Reshaping a nanobody against sporulation protein YabP

The target is sporulation protein YabP from Bacillota, possibly just one domain of it: MNDDLANLGQNIILEDRSKLSISGVEQVDNFNENTISLGTVRGGITIKGEDLNISKLNLEDGNVIIDGTINSITYINKEATGGKGGGFLGKMFK

The starting nanobody, numbered sequentially along its chain: QVQLVESGGGLVQAGGSLRLSCAASGSISSKATMGWYRQAPGKQRELVAAITSDDRTFYADSVKGRFTLSRDNAKNTVYLQMNSLKPEDTAVYYCNVLDSGEYWGQGTQVTVSS

Backbone model:
Amino acid sequence: MNDDLANLGQNIILEDRSKLSISGVEQVDNFNENTISLGTVRGGITIKGEDLNISKLNLEDGNVIIDGTINSITYINKEATGGKGGGFLGKMFK
Amino acid sequence: QVQLVESGGGLVQAGGSLRLSCAASGSISSKATMGWYRQAPGKQRELVAAITSDDRTFYADSVKGRFTLSRDNAKNTVYLQMNSLKPEDTAVYYCNVLDSGEYWGQGTQVTVSS
């Protein structure tokens, strides 16, 4: 069904504030122990925390698993950050 | 089924270079994500670098500019060129392939002495 892609576009599951699973991930913009920045089918996501690491990255399925202490998960519009991504192209194709 | 074999680890002085190789036997998806993880004593295993089927690469900030990940699709092999090595790079390095399944190598030790 056409709606299956929209319904399966993204899930975010946070367990015990220490294991974060995100679907619909298309790219990883940067990552270190305090910040992980992702491009996703629903826009950019910035994860802030402590002792963060990516324990699993599967961009074929669009799945990322992040370990560490999660302080925040924030959707951001990426149009201001690079010009490659969704903001500029999103304007052109909407 | 895929089996992964790492090679190229060893002992090197700080500032030196090593090149890790990971050869995959069997079939891997043309869309697999391949990469390297490492685990230092007393620490969790962490992603070092990953490469997508369309050759986009992603690096942990601690290794950017020093490590280069590449892939030779004809040989089903991924390489990690490690330059300007530091003692904090000491770890067991694991190759990883993710497609419809999840595959890990046995690990190869990298030790960087000061």
């Amino acid at each position: 069904m056409n709606d299956d892609l929209a319904n399966l576009g993204q899930n975010i599951i946070l367990e015990d504030r220490s294991k974060l699973s995100i679907s619909g991930v298309e790219q990883v913009d940067n990552f270190n122990e305090n910040t992980i920045s992702l491009g996703t089918v629903r826009g950019g996501i910035t994860i802030k925390g402590e002792d963060l690491n990516i324990s699993k990255l599967n961009l074929e399925d669009g799945n990322v698993i992040i370990d560490g202490t999660i302080n925040s998960i924030t959707y951001i519009n990426k149009e201001a950050t690079g010009g490659k991504g969704g903001g500029f192209l999103g304007k052109m194709f909407k | 089924q895929v089996q992964l074999v790492e090679s190229g680890g060893g002992l090197v002085q700080a500032g030196g270079s090593l090149r890790l190789s990971c050869a995959a036997s069997g079939s891997i998806s043309s869309k697999a994500t391949m990469g390297w993880y490492r685990q230092a004593p007393g620490k969790q295993r962490e992603l070092v670098a990953a490469i997508t089927s369309d050759d986009r690469t992603f690096y942990a900030d601690s290794v950017k500019g020093r490590f280069t990940l590449s892939r030779d699709n004809a040989k089903n092999t991924v390489y990690l060129q490690m330059n300007s090595l530091k003692p904090e790079d000491t770890a067991v390095y694991y190759c990883n392939v993710l497609d419809s399944g999840e595959y890990w190598g046995q690990g190869t030790q990298v030790t960087v002495s000061s």

All structures and binding outcomes here are computed predictions, not measurements.

1. What happens if the nanobody changes alanine 50 to isoleucine, threonine 52 to methionine, phenylalanine 58 to tyrosine and serine 100 to asparagine? In CDR2, Thr52 and Phe58 lie against target Leu59, and Phe58 also meets target Gln27 and Val28. The other two only graze the target. Prediction: The modelled interface deteriorates, with no reliable pose. All four side chains grow, so crowding is plausible. The starting design remains the parent, the best so far and the base for the next variant.

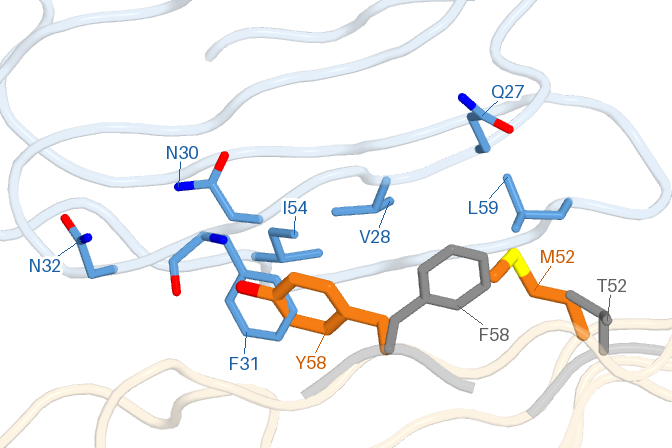
Phenylalanine 58 to tyrosine and threonine 52 to methionine, overlaid on the parent's pose near target Val28 and Leu59, with old side chains gray, new ones orange and target residues blue. Dashes in these pictures mark polar contacts in a single prediction; a bond that most other predictions lack is treated as absent in the text.

2. How does the parent respond to serine 29 to glycine, lysine 31 to arginine, threonine 52 to isoleucine and arginine 56 to phenylalanine? Ser29 has no lasting contact, Lys31 rests on target Glu60 and Thr52 on target Leu59. Arg56, in CDR2, hydrogen-bonds to the backbone of target Glu26. Prediction: The modelled interface deteriorates, and the placement is uncertain. Phenylalanine cannot make arginine's hydrogen bond, though any of the four could contribute.

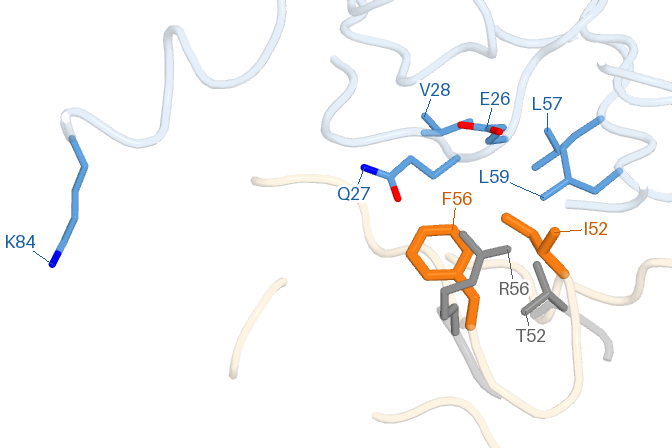
Arginine 56 to phenylalanine and threonine 52 to isoleucine, near target Glu26 and Leu59.

3. What about threonine 33 to arginine with aspartate 99 to tyrosine? Thr33, in CDR1, brushes the target from Leu57 to Glu60, while Asp99, in CDR3, just reaches target Glu60. Prediction: This pair makes the modelled interface deteriorate. No dependable pose emerges, and light contact may not mean room for larger side chains.

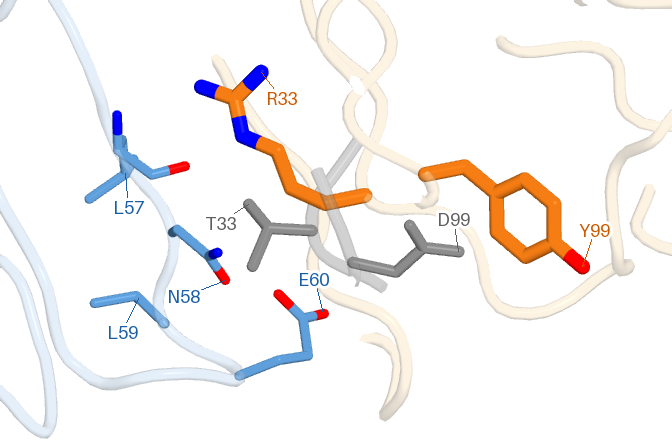
Threonine 33 to arginine and aspartate 99 to tyrosine, beside target Leu57 through Glu60.

4. What follows from lysine 31 to asparagine, arginine 56 to glutamine, phenylalanine 58 to tryptophan and tyrosine 59 to leucine? The first three meet the target at Glu60, the Glu26 backbone and the patch around Val28, respectively. Tyr59 skims target Phe31. Prediction: The modelled interface deteriorates, leaving the pose unresolved. Shorter reach at 56 or extra bulk at 58 might be responsible.

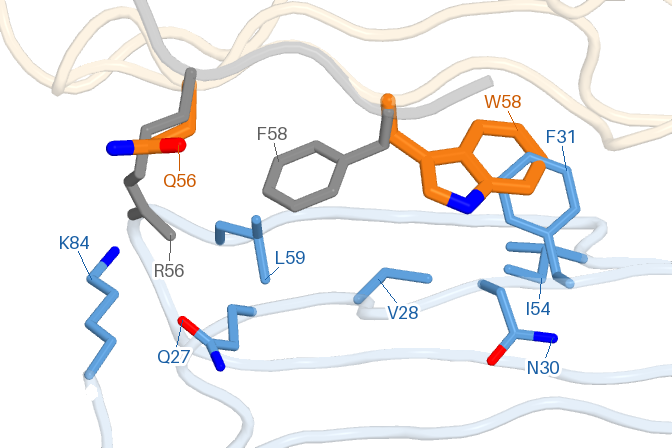
Phenylalanine 58 to tryptophan and arginine 56 to glutamine, overlaid on the parent's pose near target Gln27, Val28 and Leu59.

5. How do arginine 56 to tyrosine and leucine 98 to valine fare? Arg56 bonds to the target's Glu26 backbone, and Leu98, in CDR3, leans on target Lys56 and Asn58. Prediction: With both substitutions, the modelled interface deteriorates and no trustworthy pose is found. Two contact sites change at once, so the cause is open.

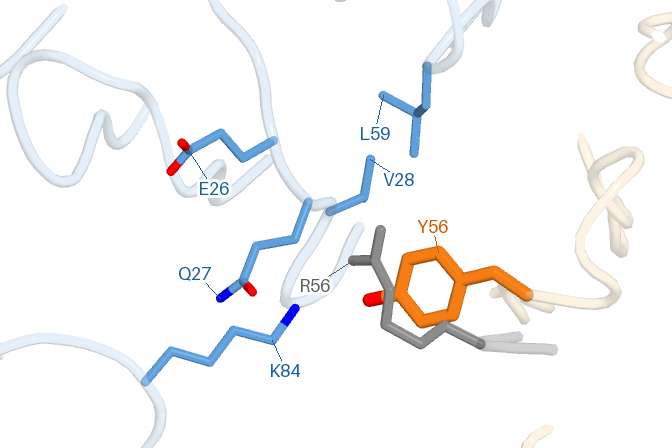
Arginine 56 to tyrosine, near target Glu26, Gln27 and Leu59.

6. What does glycine 101 to leucine do on its own? This CDR3 glycine makes no consistent contact with the target. Prediction: The modelled interface improves, and the variant becomes the parent. Leu101 settles against target Ser55, probably helping by covering surface that glycine cannot. Hydrogen bonds also rearrange: nanobody Leu98 pairs backbones with target Leu57, Tyr37 switches from the target's Leu57 backbone to that of Ile54, and Leu47 takes over from Gln44 in bonding target Asn53.

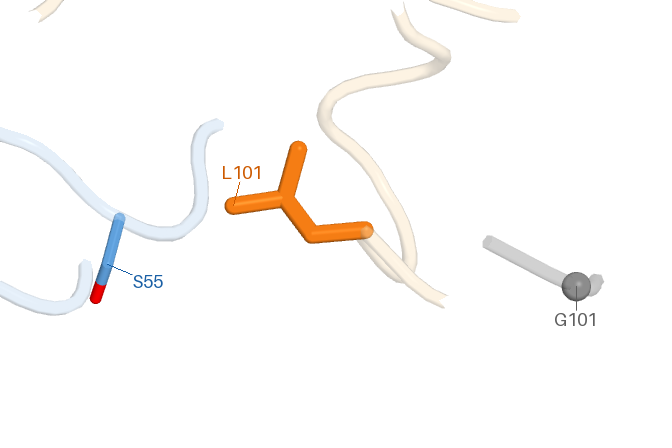
Glycine 101 to leucine beside target Ser55, with the earlier binder overlaid on the variant's pose.

7. What if aspartate 99 to glutamate joins leucine 101 to valine? In this parent, Asp99 sits against target Asn58 and Leu101 against target Ser55. Prediction: The modelled interface deteriorates sharply, with no credible pose. Both swaps are chemically mild, but valine may fall short of the target, or the longer acid may fit poorly.

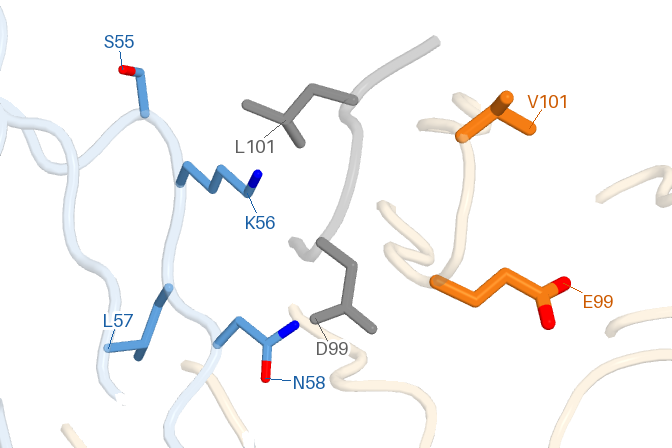
Aspartate 99 to glutamate and leucine 101 to valine, overlaid on the parent's pose along target Ser55 through Asn58.

8. What comes of phenylalanine 58 to alanine, leucine 98 to asparagine, aspartate 99 to methionine and serine 100 to glycine? Phe58 covers target Val28 and Leu59. Leu98 lies on target Leu57 and pairs with its backbone, Asp99 meets target Asn58, and Ser100 has no stable contact. Prediction: The modelled interface improves greatly, giving a new parent. Ala58 still touches target Val28, and Asn98 hydrogen-bonds to target Asn58 and the Leu57 backbone. Met99 and Gly100 make only glancing contact, while Leu101 leaves target Ser55. Less bulk at 58 and a polar group at 98 may allow a closer fit, but this variant cannot divide the credit.

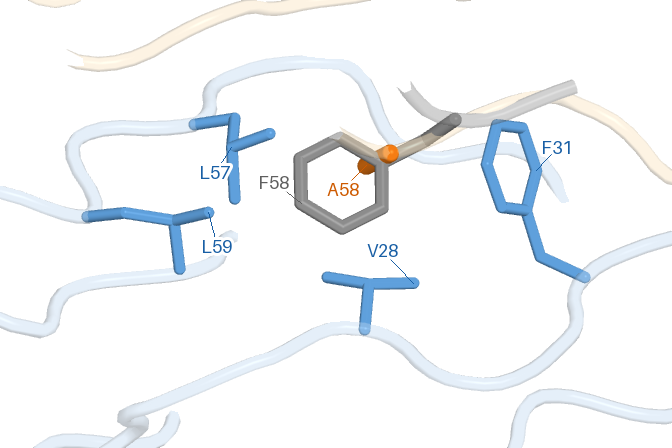
Phenylalanine 58 to alanine, among target Val28, Phe31, Leu57 and Leu59.

9. What happens on reverting asparagine 98 to leucine alone? Asn98 hydrogen-bonds to target Asn58 and the target's Leu57 backbone. Prediction: The modelled interface deteriorates substantially. Leucine rests on target Lys56 and Asn58 but makes neither bond, and nanobody Glu102 loses its salt bridge to target Lys56. The side chains are similar in size, so the polar amide seems to be what suits this site.

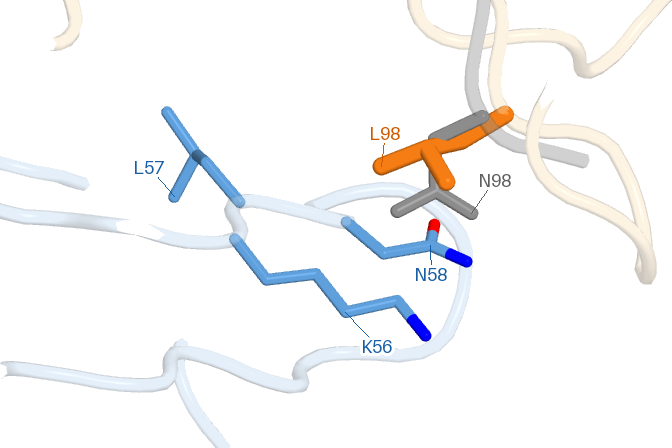
Asparagine 98 to leucine, beside target Lys56, Leu57 and Asn58.

10. What is the effect of arginine 56 to alanine? The arginine reaches from CDR2 to hydrogen-bond with the target's Glu26 backbone. Prediction: A large deterioration of the modelled interface follows. Ala56 has no lasting contact, and no other contacts are gained or lost, suggesting that the long, hydrogen-bonding side chain is an anchor.

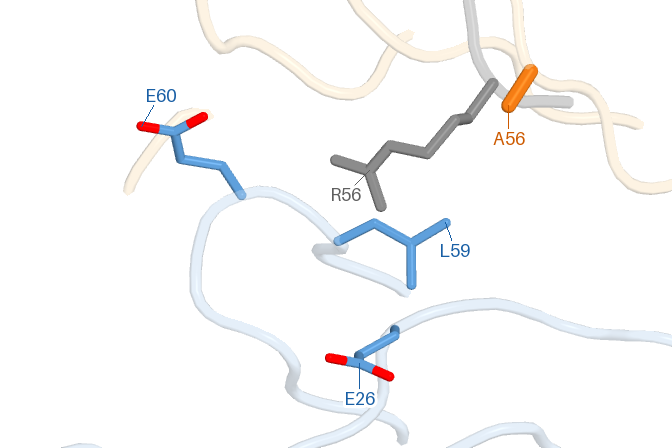
Arginine 56 to alanine, near target Glu26, Leu59 and Glu60.

11. How about threonine 57 to serine, alanine 58 to phenylalanine, tyrosine 59 to tryptophan and asparagine 98 to glycine? Thr57 grazes target Val28, Ala58 sits against it, and Tyr59 brushes target Phe31. Asn98 bonds to target Leu57 and Asn58. Prediction: The modelled interface deteriorates heavily, without a settled pose. Restoring the ring at 58 and removing the amide at 98 are both plausible causes.

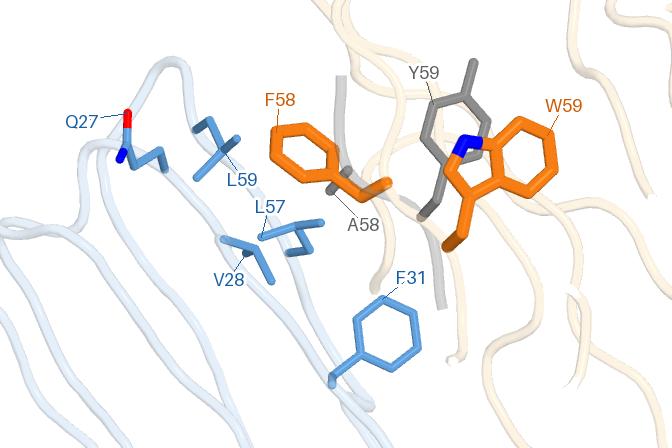
Alanine 58 to phenylalanine and tyrosine 59 to tryptophan, near target Val28, Phe31 and Leu59.

12. What do threonine 33 to leucine and arginine 56 to lysine do together? In this parent both residues hydrogen-bond to the target's backbone, Thr33 at Leu59 and Arg56 at Glu26. Prediction: The modelled interface deteriorates severely, and the nanobody cannot be placed reliably. Lysine keeps a positive charge, whereas leucine has no hydroxyl, making position 33 the likelier suspect.

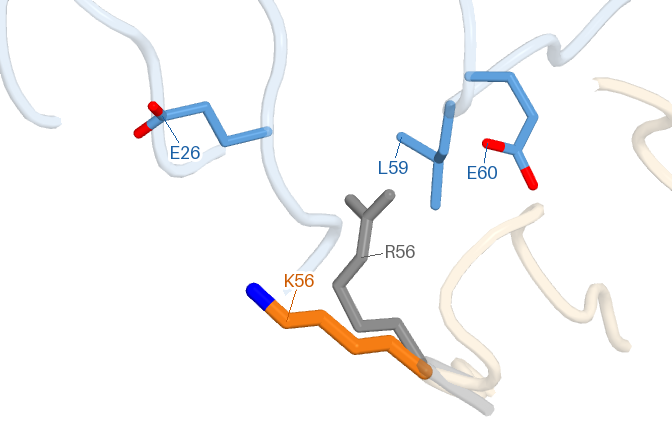
Arginine 56 to lysine, overlaid on the parent's pose near target Glu26, Leu59 and Glu60.

13. And if arginine 56 to lysine is paired with glutamate 102 to aspartate? Arg56 holds the target's Glu26 backbone, while Glu102, in CDR3, lies along target Lys56 and forms a salt bridge with it. Prediction: The modelled interface deteriorates. The hydrogen bond and salt bridge both survive, but Asp102 no longer packs against the target's lysine, and nanobody Asn98 loses its bond to target Leu57. Reach and shape appear to matter as well as charge.

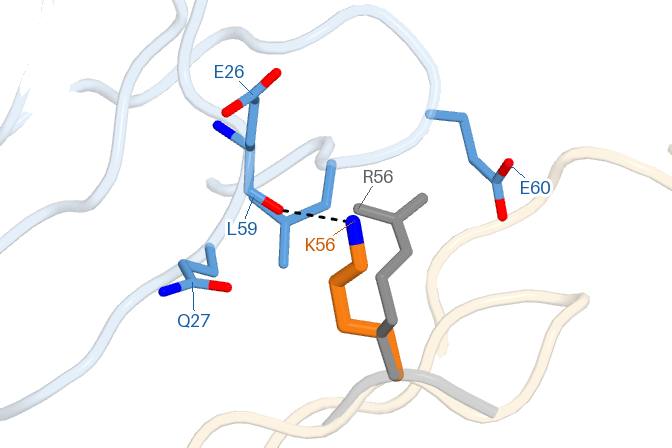
Arginine 56 to lysine, near target Glu26, Gln27 and Leu59.

14. What results from threonine 33 to tyrosine alone? Thr33 hydrogen-bonds to the backbone of target Leu59. Prediction: Here the modelled interface deteriorates markedly, with no convincing pose. Tyrosine also has a hydroxyl, but carries it beyond a large ring, probably too far out for a site so close to the target's backbone.

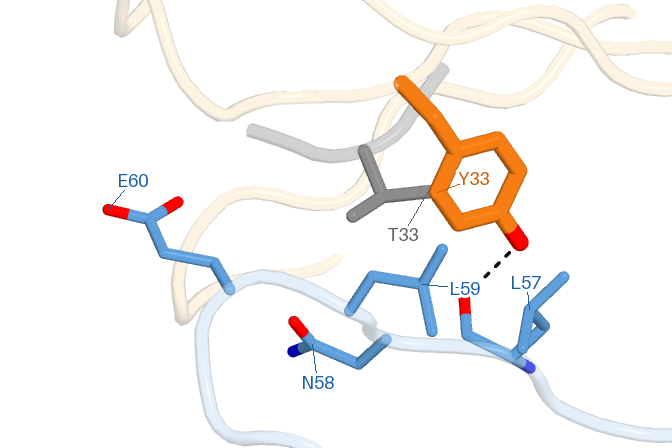
Threonine 33 to tyrosine, beside target Leu57 through Glu60.

15. What about threonine 52 to serine with asparagine 98 to serine? Thr52 touches target Leu59, and Asn98 bonds to target Asn58 and the Leu57 backbone. Prediction: The modelled interface improves, and this variant takes over as parent. Ser52 still meets target Leu59, and Ser98 keeps the Asn58 bond while giving up the other. Nanobody Thr33 gains a hydrogen bond to target Glu60, Arg56 gains one to the target's Leu59 backbone, and Leu47 packs against target Leu57. Smaller side chains may let these neighbours approach, though neither substitution is tested alone.

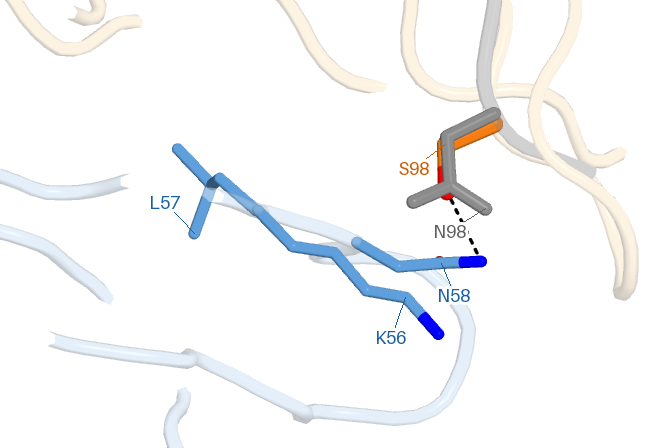
Asparagine 98 to serine, beside target Lys56, Leu57 and Asn58.

16. How does threonine 33 to asparagine compare? Thr33 now hydrogen-bonds to target Glu60 as well as the Leu59 backbone. Prediction: The modelled interface deteriorates. Asn33 bonds to the backbones of target Leu57 and Leu59 and touches target Asn58, but lets go of Glu60. That target acid also ends up near nanobody Asp54, so charge repulsion may add to the cost.

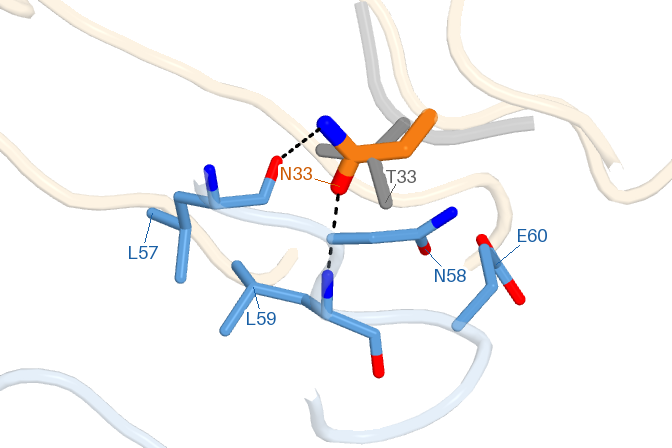
Threonine 33 to asparagine, beside target Leu57 through Glu60.

17. What if threonine 33 to isoleucine accompanies serine 98 to aspartate? Thr33 bonds to target Leu59 and Glu60, and Ser98 to target Asn58. Prediction: The modelled interface deteriorates steeply, leaving the pose in doubt. Isoleucine keeps threonine's branching without its hydroxyl, and aspartate brings charge to a site where neutral polar residues fit. Either could be costly.

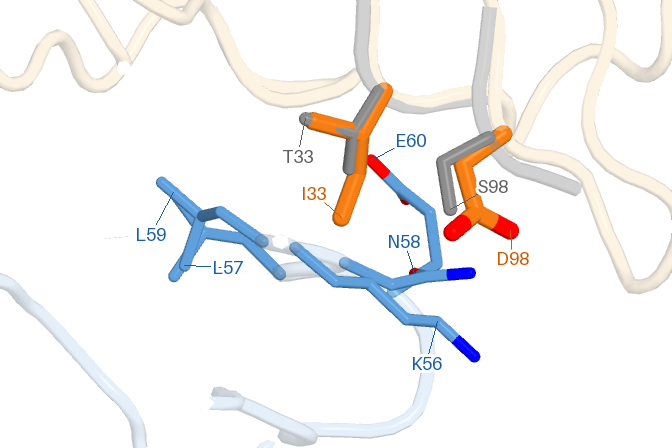
Threonine 33 to isoleucine and serine 98 to aspartate, overlaid on the parent's pose along target Lys56 through Glu60.

18. What follows from alanine 32 to isoleucine, threonine 33 to proline, serine 53 to aspartate and glycine 100 to leucine? Thr33 and CDR2's Ser53 both hydrogen-bond to target Glu60, which Ala32 grazes. Gly100 skims target Asn58. Prediction: The result is a major deterioration of the modelled interface, with no reliable pose. Proline removes a hydrogen-bond donor and aspartate could repel the target's glutamate, although added bulk at 32 and 100 may also matter.

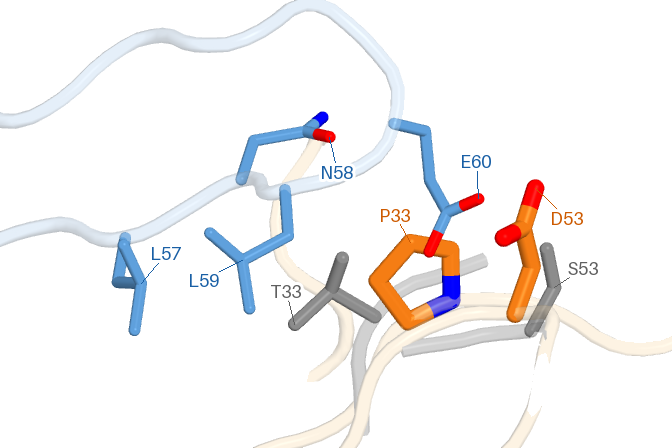
Threonine 33 to proline and serine 53 to aspartate, overlaid on the parent's pose near target Leu59 and Glu60.

19. What does alanine 58 to leucine do? Ala58 rests against target Val28. Prediction: The modelled interface deteriorates considerably. Leucine adds contacts with target Phe31 and Leu57, yet nanobody Ser52 and Arg56 both lose hold of target Leu59. The larger side chain seems to prop CDR2 away, so even this hydrophobic patch can be overfilled.

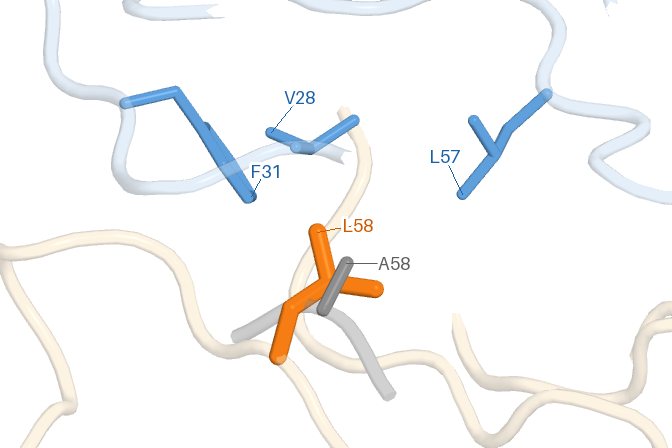
Alanine 58 to leucine, among target Val28, Phe31 and Leu57.

The best design overall is variant 15, which carries Ser52, Ala58, Ser98, Met99, Gly100 and Leu101. Its modelled interface is confidently placed and greatly improved over the start.

Its sequence: QVQLVESGGGLVQAGGSLRLSCAASGSISSKATMGWYRQAPGKQRELVAAISSDDRTAYADSVKGRFTLSRDNAKNTVYLQMNSLKPEDTAVYYCNVSMGLEYWGQGTQVTVSS

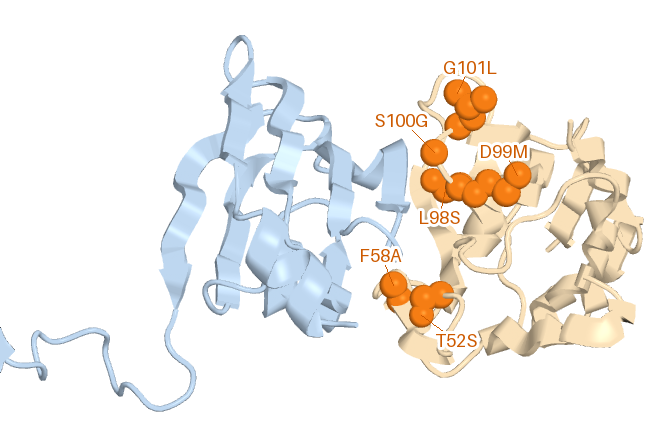
The whole final complex, with the target pale blue, the nanobody pale orange and side chains that differ from the start as orange spheres.

So what does YabP want from a binder? The predictions favor hydrogen bonds to its strands and the Leu59–Glu60 loop, made by side chains of the right length. On the nanobody, that means a small, neutral polar residue at 98 facing target Asn58, threonine at 33 and serine at 53 holding target Glu60, and a long arginine at 56 reaching the target's Glu26 and Leu59 backbones. Alanine suits 58, against target Val28, while Ser52 meets target Leu59 and Glu102 pairs with target Lys56. Leucine at 101 helps when introduced, though its Ser55 contact does not last.

The framework also carries part of the modelled interface, untested by substitution. Nanobody Leu47 covers target Phe31, Ile54 and Leu57, Tyr37 bonds to the target's Leu57 backbone, and Asp61 bonds to target Phe31 and Asn32.

The predictions weigh against bulk at nanobody positions 33 and 58, leucine at 98, trimming Arg56 and, more tentatively, acidic residues near target Glu60. They favor a close fit that preserves neighbouring hydrogen bonds over a larger side chain that simply touches more.